# Designing a nanobody against septum formation protein Maf

The target was septum formation protein Maf from Mucorales: MPLELPVWRALANKTVVLASASPRRREILQAMGLQDFKVVPTLEPDENNPAAYDTKAAYVSDTAWMKAKEVWDRCQSDASLPKADVVIGADTVVVFNDTVLEKPKDAAHAVTMLRQLSGHTHTALTGVHILAQDIHYQFVTTTKVTFATLTEDDIQECAYGIQGPAALFVSNIEGDYWNVVGLPQHPLYKQLVELVKEKQWS

The starting nanobody, numbered sequentially along its chain, was: EVQLVESGGGLVQAGGSLGLSCSASGLTRRIFFMGWYRQAPGKQREFVARISYEGYAKYADTVKGRFTISRDNAKNTVYLQMNSLKPEDTAVYYCSSEVSPTTDYWGQGTLVTVSS

The predicted pose of the binder on its target:
């Protein structure tokens, strides 16, 4: 049941666009209370080069911006797309031992990654950009995730997707849980409240 | 009126260092991106570095490791510290500021000459 917070009323009569194909991000945004938004995925799936940045936070933030900006520009110029009042872009990376971990290519790759993460802490970073006329907000959220020491059976079952999510193997989370899922709720909510206030939307 | 004023350009020997600054005035909104571009004679303007309001920086491959961008949000000022300068860094350096997805501003440029 969505809350009747003022921010959701103010946004209900605006065209809000999520610049992401991620079903998880769409579900998170809906659960926050924003029920009527559009999804416009990016056309260019290319990843930004991490070597251009001093930090992983800078890398993920700029990647999220590139996604938001591409969708913003298309929505402003392409009549077949929604005429956006607000565009939300996001990007998430997992960092272990100062290295961005790639998504597993197959089950064998996933097994290798789980062996590396077993008994260790890794970091999820999400960059978010919010674009509107005359306004540009951003933030990066960091969450530490610790795996329990995994047995070989656990690793094989998780990598092949037979058991449920890797949540069974997570022994600790420090930070924003929704960040791990794909979109940090509280920081996003705070920025949307600020947007509505600055725009004087009601 | 929005004005971007660069300073710090000049002549420097190869291997040397030079610091550029750019102050933005006339803005009532937060400047999201501040950055530097450069244009050598006979070439197209190229990206050098940019930095977001939160301090997240990006660099061109040709300058990464030698140049450092920073900003002072209270002064609406961006800085470019250029170390280990090469003759190929000779160019007019332009300051840029983005205040919204559709609005950006440019300075007049400052000449940097690196002699061999």
């Amino acid at each position: 049941m969505p809350l009747e917070l003022p921010v959701w009323r103010a946004l209900a009569n605006k065209t809000v666009v999520l610049a992401s194909a991620s079903p998880r991000r769409r579900e998170i945004l809906q659960a926050m209370g924003l029920q009527d938004f559009k999804v416009v995925p990016t056309l260019e799936p290319d990843e930004n080069n991490p070597a251009a940045y001093d930090t992983k936070a800078a890398y993920v933030s700029d990647t999220a911006w590139m996604k938001a900006k591409e969708v913003w520009d298309r929505c402003q110029s392409d009549a077949s797309l929604p005429k956006a009042d607000v565009v939300i872009g996001a990007d998430t990376v997992v960092v272990f031992n100062d290295t961005v971990l790639e998504k597993p290519k197959d089950a064998a790759h996933a097994v290798t990654m789980l062996r590396q993460l077993s008994g260790h802490t890794h970091t999820a970073l999400t960059g978010v950009h919010i674009l509107a006329q005359d306004i540009h907000y951003q933030f990066v959220t960091t969450t530490k995730v610790t795996f329990a020491t995994l047995t070989e059976d656990d690793i094989q079952e998780c990598a092949y997707g037979i058991q449920g999510p890797a949540a069974l193997f997570v022994s600790n989370i420090e930070g924003d849980y929704w960040n791990v899922v794909g979109l940090p709720q509280h920081p996003l909510y705070k920025q949307l409240v600020e947007l509505v206030k600055e725009k004087q939307w009601s | 009126e929005v004005q971007l004023v660069e300073s710090g350009g000049g002549l420097v020997q190869a291997g040397g260092s030079l610091g550029l600054s750019c102050s933005a005035s006339g803005l009532t909104r937060r400047i999201f991106f501040m950055g530097w571009y450069r244009q050598a004679p006979g070439k197209q303007r190229e990206f050098v570095a940019r930095i977001s309001y939160e301090g997240y920086a990006k660099y061109a491959d040709t300058v990464k490791g030698r140049f450092t961008i920073s900003r002072d949000n209270a002064k609406n000022t961006v800085y470019l510290q250029m170390n280990s300068l090469k003759p190929e860094d000779t160019a007019v350096y332009y300051c840029s500021s983005e205040v919204s997805p559709t609005t950006d501003y440019w300075g007049q440029g400052t000449l940097v000459t690196v002699s061999s």

All structures and outcomes here are computed predictions, untested by experiment.

## CDR2 and the target strand at Gln138

Round 1 tried Glu54Leu, which I'd call a predicted winner for binding. Both side chains at this CDR2 position rested against target Gln138, so the contacts alone did not explain the gain, though leucine may be cheaper to shield from water than a charged glutamate. The variant became the parent sequence, the best design so far and the base for further mutations.

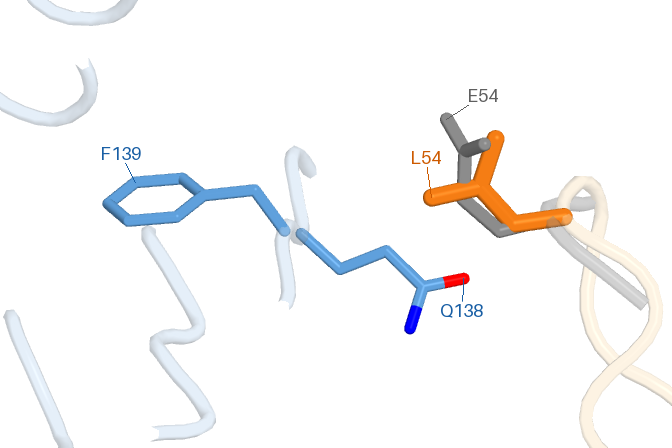
Glu54Leu beside target Gln138 and Phe139, with the old side chain gray, the new one orange and target residues blue. These views use one predicted model apiece and draw its polar contacts as dashes; a bond that most other predictions lack is treated as absent in the text.

## Binder Tyr56, between helix and strand

Round 2 introduced Arg30Ile + Phe32Asn + Tyr56Thr, and what came out was a steep decline in predicted binding. In the parent sequence, CDR1's Arg30 lay against target Tyr137, and its Phe32 against target His129, His136 and Gln138. CDR2's Tyr56 spanned a target helix (Ala57, Ala58, Ser61) and strand (Gln138, Val140). The variant could not be placed reliably. Removing two aromatic rings plausibly cost packing surface, but no single mutation could be blamed.

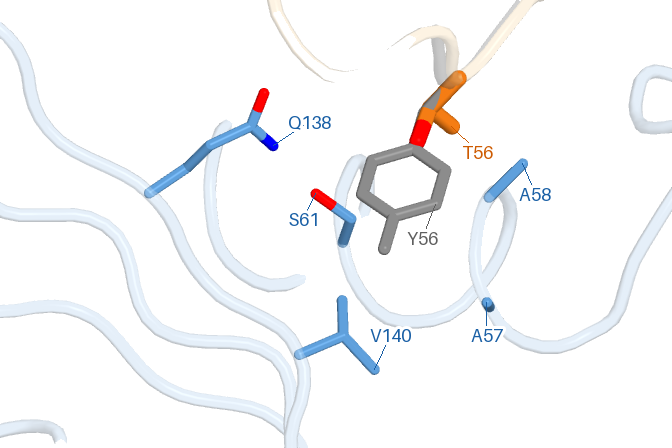
Tyr56Thr laid onto the earlier pose, with target Ala57, Ala58, Ser61, Gln138 and Val140.

When Arg30Asp + Tyr56Ser + Thr102Asn entered the parent sequence in round 3, predicted binding weakened. The nanobody shifted, and its Ser56 met target Tyr53 and hydrogen-bonded to target Asp62. Binder Asp30 only grazed target Gln138, while CDR3's Asn102 gained hydrogen bonds to target Asp134. These apparently did not repay the losses, which included the salt bridge from binder Arg50 to target Asp62 and the hydrogen bond from binder Ser52 to target Gln138.

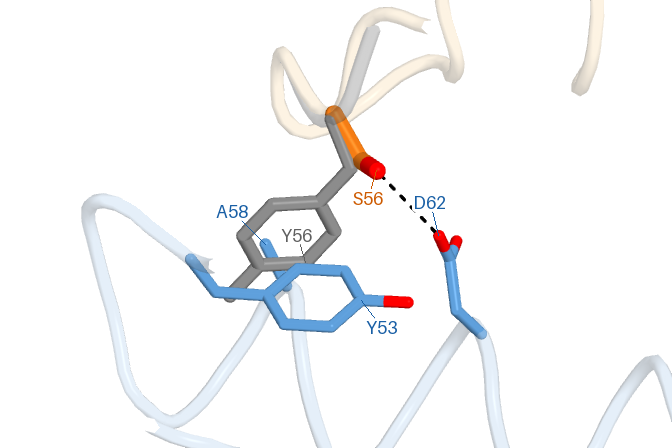
Tyr56Ser with the old binder laid onto the new pose, beside target Tyr53, Ala58 and Asp62.

The Phe32Tyr + Tyr56Leu + Tyr59Trp change in round 4 seemed to hurt predicted binding badly. Binder Tyr32 gained a hydrogen bond to the backbone of target His136 but lacked phenylalanine's contacts with target His129 and Gln138. Binder Trp59 added packing against target Asp54. Binder Leu56 reached only target Ala57 and Ala58, suggesting that leucine was too short to span helix and strand.

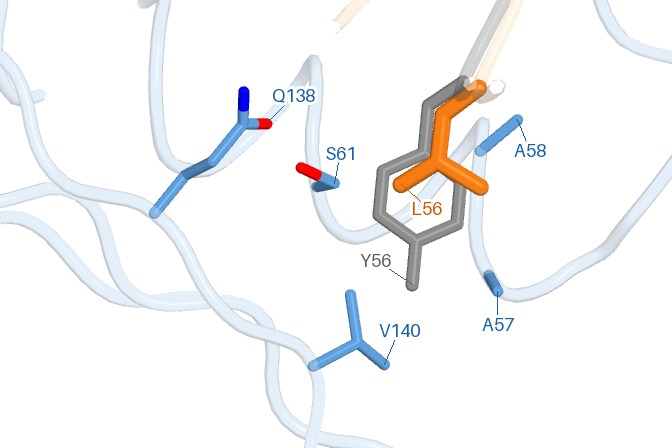
Tyr56Leu among target Ala57, Ala58, Ser61, Gln138 and Val140.

## CDR3 and the target helix around Trp65

In round 5, the Phe32Val + Pro101Val + Thr102Asp variant seemed, by prediction, to bind more strongly than the parent sequence. CDR3's Val101 kept proline's contacts with target Trp72 and Leu131 and its backbone hydrogen bond to target Lys69, while adding packing against target Trp65 and Lys69. A branched hydrophobic side chain plausibly suited this tryptophan-rich patch.

Binder Val32 touched only target His136, and binder Asp102 hydrogen-bonded to target Trp72 despite sitting near the like charge of target Asp73. All three mutations were carried forward, their separate contributions unknown.

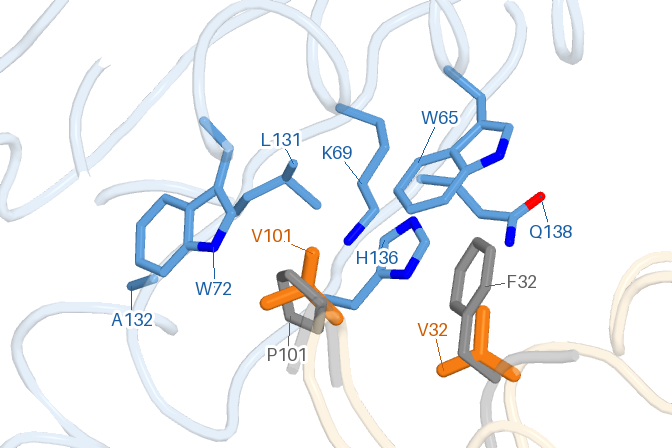
Pro101Val and Phe32Val with target Trp65, Lys69, Trp72, Leu131, His136 and Gln138.

Round 6 tested Arg50Ala, which I'd call a predicted loser for binding. CDR2's arginine had formed a salt bridge with target Asp62, whereas alanine, short and uncharged, made no lasting contact. The lost charge pair was the likely cause.

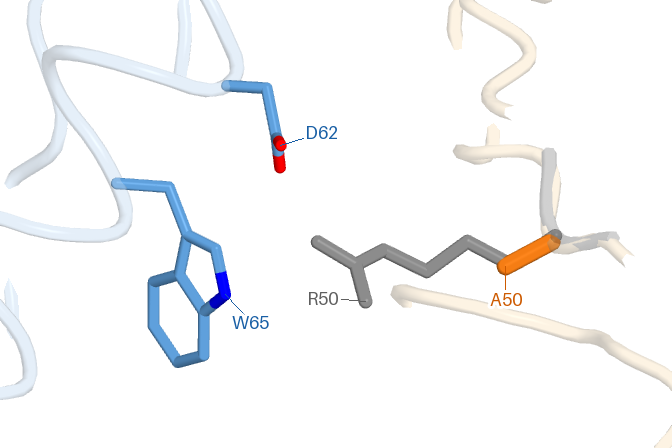
Arg50Ala beside target Asp62 and Trp65.

## CDR1 along target Asp134 and His136

Introducing Val32His in round 7 brought a decline in predicted binding. Histidine kept the packing against target His136 and added a hydrogen bond to its backbone, but binder Tyr53 lost contact with target Gln138. An extra hydrogen bond need not pay: a polar ring must give up bonds to water, and its bulk may disturb neighbors.

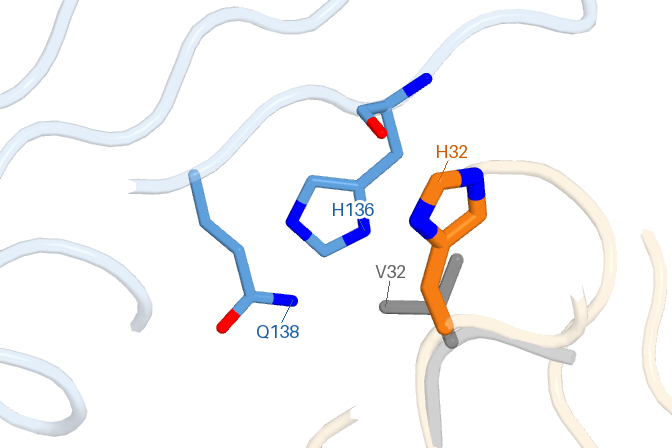
Val32His beside target His136 and Gln138.

When round 8 put Arg29Tyr into the parent sequence, modelled binding was weakened. Arginine had hydrogen-bonded to the backbone of target Asp134 and formed a salt bridge with target Glu198. Tyrosine found no stable partner, suggesting that this acidic area preferred a flexible, positive side chain.

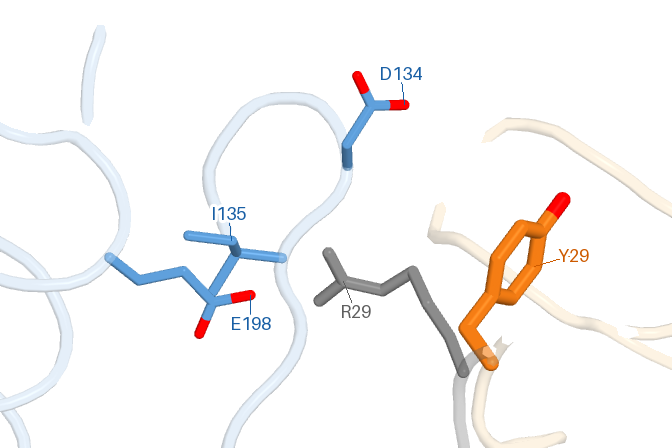
Arg29Tyr near target Asp134, Ile135 and Glu198.

## CDR2 and the target loop at Ala52

The Tyr59Asn change in round 9 seemed to hurt predicted binding. The backbone hydrogen bond to target Ala52 survived, as it needed no particular side chain. Elsewhere, binder Lys64 lost contact with target Tyr53, and binder Val101 lost its packing with target Trp65 and its hydrogen bond to target Lys69. The tyrosine may have supported the pose indirectly.

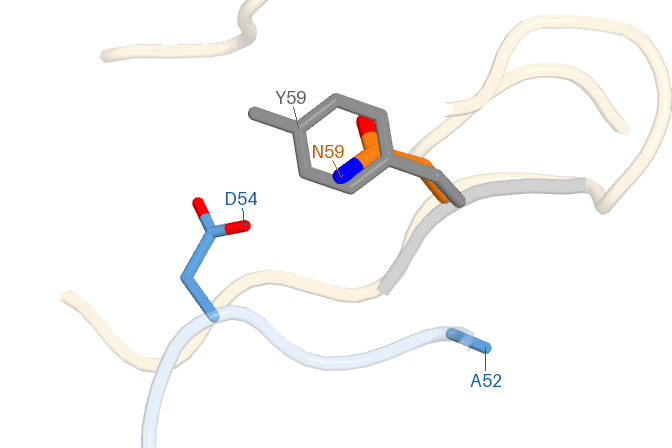
Tyr59Asn beside target Ala52 and Asp54.

In round 10, the Leu54Phe + Lys58Gln + Tyr59Arg variant was predicted to bind far less strongly than the parent sequence. No dependable pose emerged, so its new contacts were unknown. Previously, binder Leu54 had touched target Gln138, binder Tyr59 had bonded to target Ala52, and binder Lys58 had lain against target Tyr53 while forming a salt bridge with target Asp62.

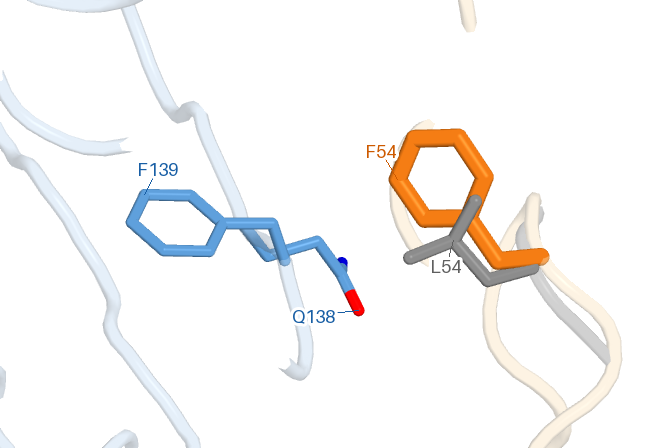
Leu54Phe laid onto the earlier pose, beside target Gln138 and Phe139.

Round 11 made Lys58Met alone, and I'd call it a heavy loser for predicted binding. Methionine, similarly long but neutral, preserved the packing against target Tyr53 and lost the salt bridge to target Asp62. That comparison pointed to the charge as lysine's key contribution.

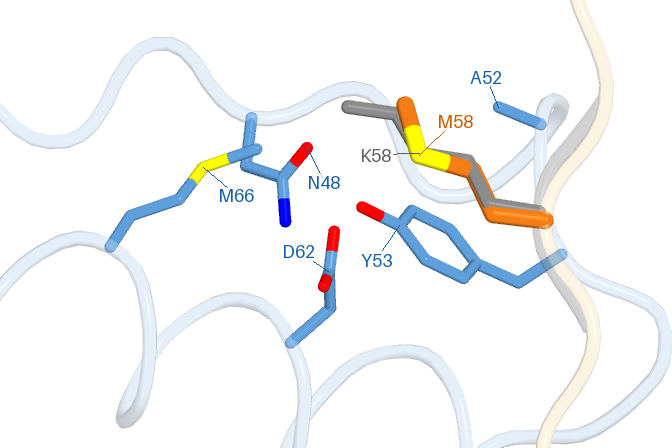
Lys58Met among target Asn48, Ala52, Tyr53, Asp62 and Met66.

Round 12 introduced Val32Ala + Tyr53Phe + Tyr59Trp, and the result was a drop in predicted binding. Binder Ala32 stayed against target His136 and gained a backbone hydrogen bond to target Gln138, while binder Trp59 again reached target Asp54. However, binder Phe53 only brushed target Gln138, and binder Ser52 lost its hydrogen bond there. Those losses may have outweighed the gains.

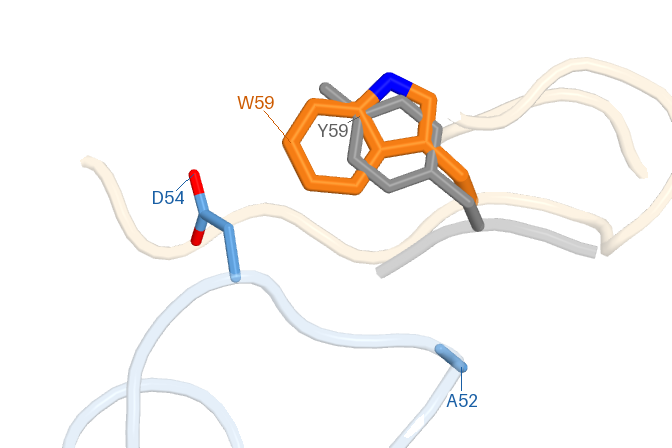
Tyr59Trp beside target Ala52 and Asp54.

## CDR3 beside target Asp134

When Ser100Gly entered the parent sequence in round 13, predicted binding improved. Serine had packed against target Asp134, whereas glycine just skimmed target residues 134 to 136. Binder Glu98 and Thr103 gained hydrogen bonds to target His136 and Asp134, respectively, although binder Val101 lost its packing with target Trp65 and its bond to target Lys69. Glycine's backbone freedom perhaps let the loop settle differently. The mutation was kept.

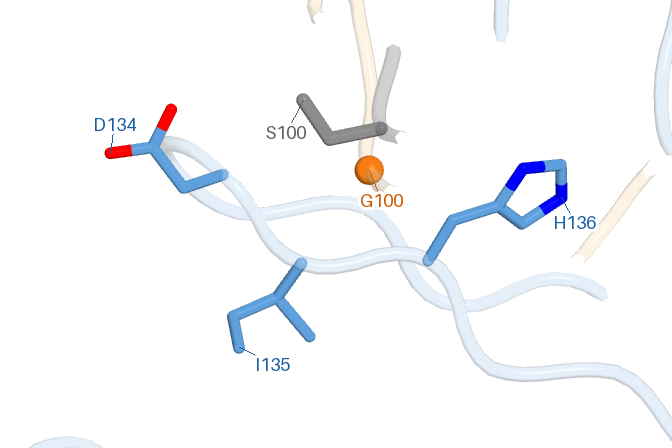
Ser100Gly beside target Asp134, Ile135 and His136.

## CDR contacts across the target helix and strand

The Tyr56Lys change in round 14 seemed to hurt severely in the prediction. Tyrosine had covered target Ala57, Ala58, Ser61 and Val140, and with lysine the complex could not be modelled confidently. This round isolated position 56, suggesting that the largely nonpolar patch suited a broad ring much better than a charged chain.

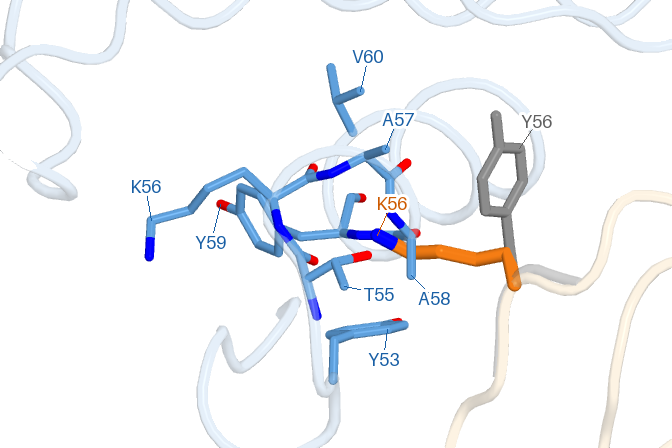
Tyr56Lys laid onto the earlier pose, near target Tyr53, Ala57, Ala58 and Val60.

In round 15, the Phe33Leu + Tyr56Met + Tyr59Phe variant seemed, as computed, to bind much less strongly than the parent sequence. Binder Phe33 had rested against target Trp65 and His136, while the two tyrosines met the helix-strand patch and target Ala52. The variant had no trustworthy pose. Hydrophobicity alone was apparently insufficient, though the three effects could not be separated.

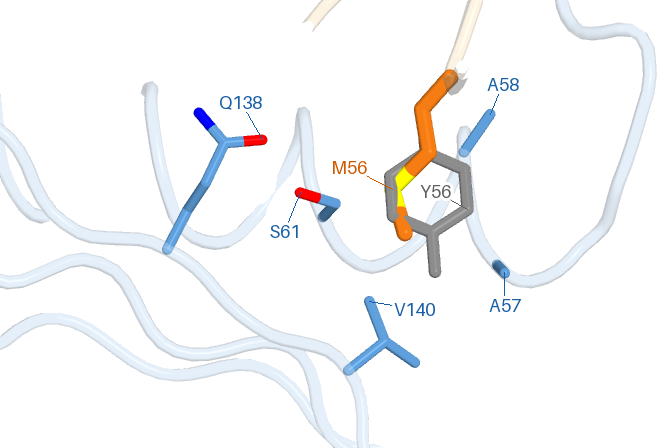
Tyr56Met with target Ala57, Ala58, Ser61, Gln138 and Val140.

Round 16 repeated Arg29Tyr, now alongside binder Gly100, and I'd call it a predicted loser by a wide margin. The bonds to target Asp134 and Glu198 vanished again, and binder Val101 also stopped packing against target Lys69. The larger penalty suggested that a mutation's cost depended on the surrounding sequence.

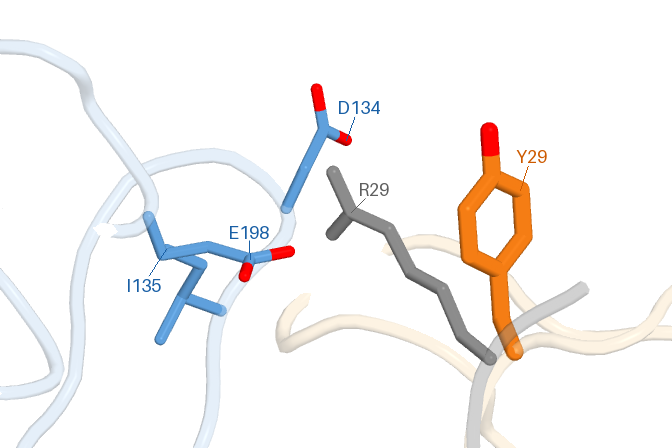
Arg29Tyr with target Asp134, Ile135 and Glu198.

Introducing Ile31Gln + Tyr53Asp + Val99Thr in round 17 gave an improvement in predicted binding. Binder position 31 made no persistent contact before or after. Binder Asp53 hydrogen-bonded to target Gln138, replacing tyrosine's packing and bond to that residue's backbone. Binder Val99 had grazed target Asp134, whereas Thr99 made a backbone hydrogen bond to target His136.

Meanwhile, binder Arg30 engaged target His136 and Tyr137, and binder Arg29 left target Glu198 and packed against target Asp134. The benefit may have come partly from this rearrangement, and all three mutations were kept.

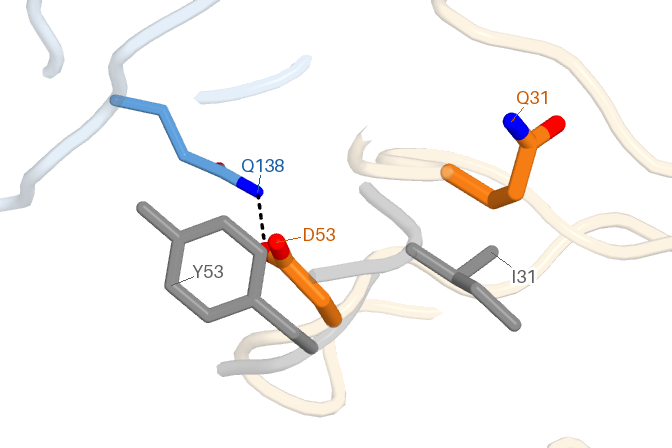
Tyr53Asp and Ile31Gln with target Gln138.

## The whole interface

The best design came from round 17 and was predicted to bind far better than the start, with a confidently modelled interface. It carried Ile31Gln + Phe32Val + Tyr53Asp + Glu54Leu + Val99Thr + Ser100Gly + Pro101Val + Thr102Asp.

Its sequence was: EVQLVESGGGLVQAGGSLGLSCSASGLTRRQVFMGWYRQAPGKQREFVARISDLGYAKYADTVKGRFTISRDNAKNTVYLQMNSLKPEDTAVYYCSSETGVDTDYWGQGTLVTVSS

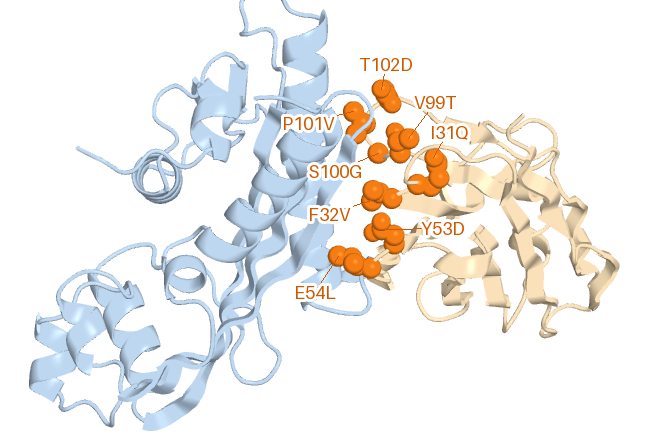
The final complex, with the target pale blue, the binder pale orange and side chains that differ from the start as orange spheres.

The predictions favored positive side chains at binder positions 50 and 58, facing target Asp62, and arginine at 29, near target Asp134. They favored tyrosine at binder positions 56 and 59: every variant replacing either fared worse, although most carried other mutations too. Leucine at 54 and glycine at 100 each helped alone. Compact valines at 32 and 101, with polar residues at 53 and 99, were gains only within combinations.

The predictions argued against neutralizing those positive charges, putting lysine at binder position 56 or histidine at 32, and trading established packing or salt bridges for extra hydrogen bonds.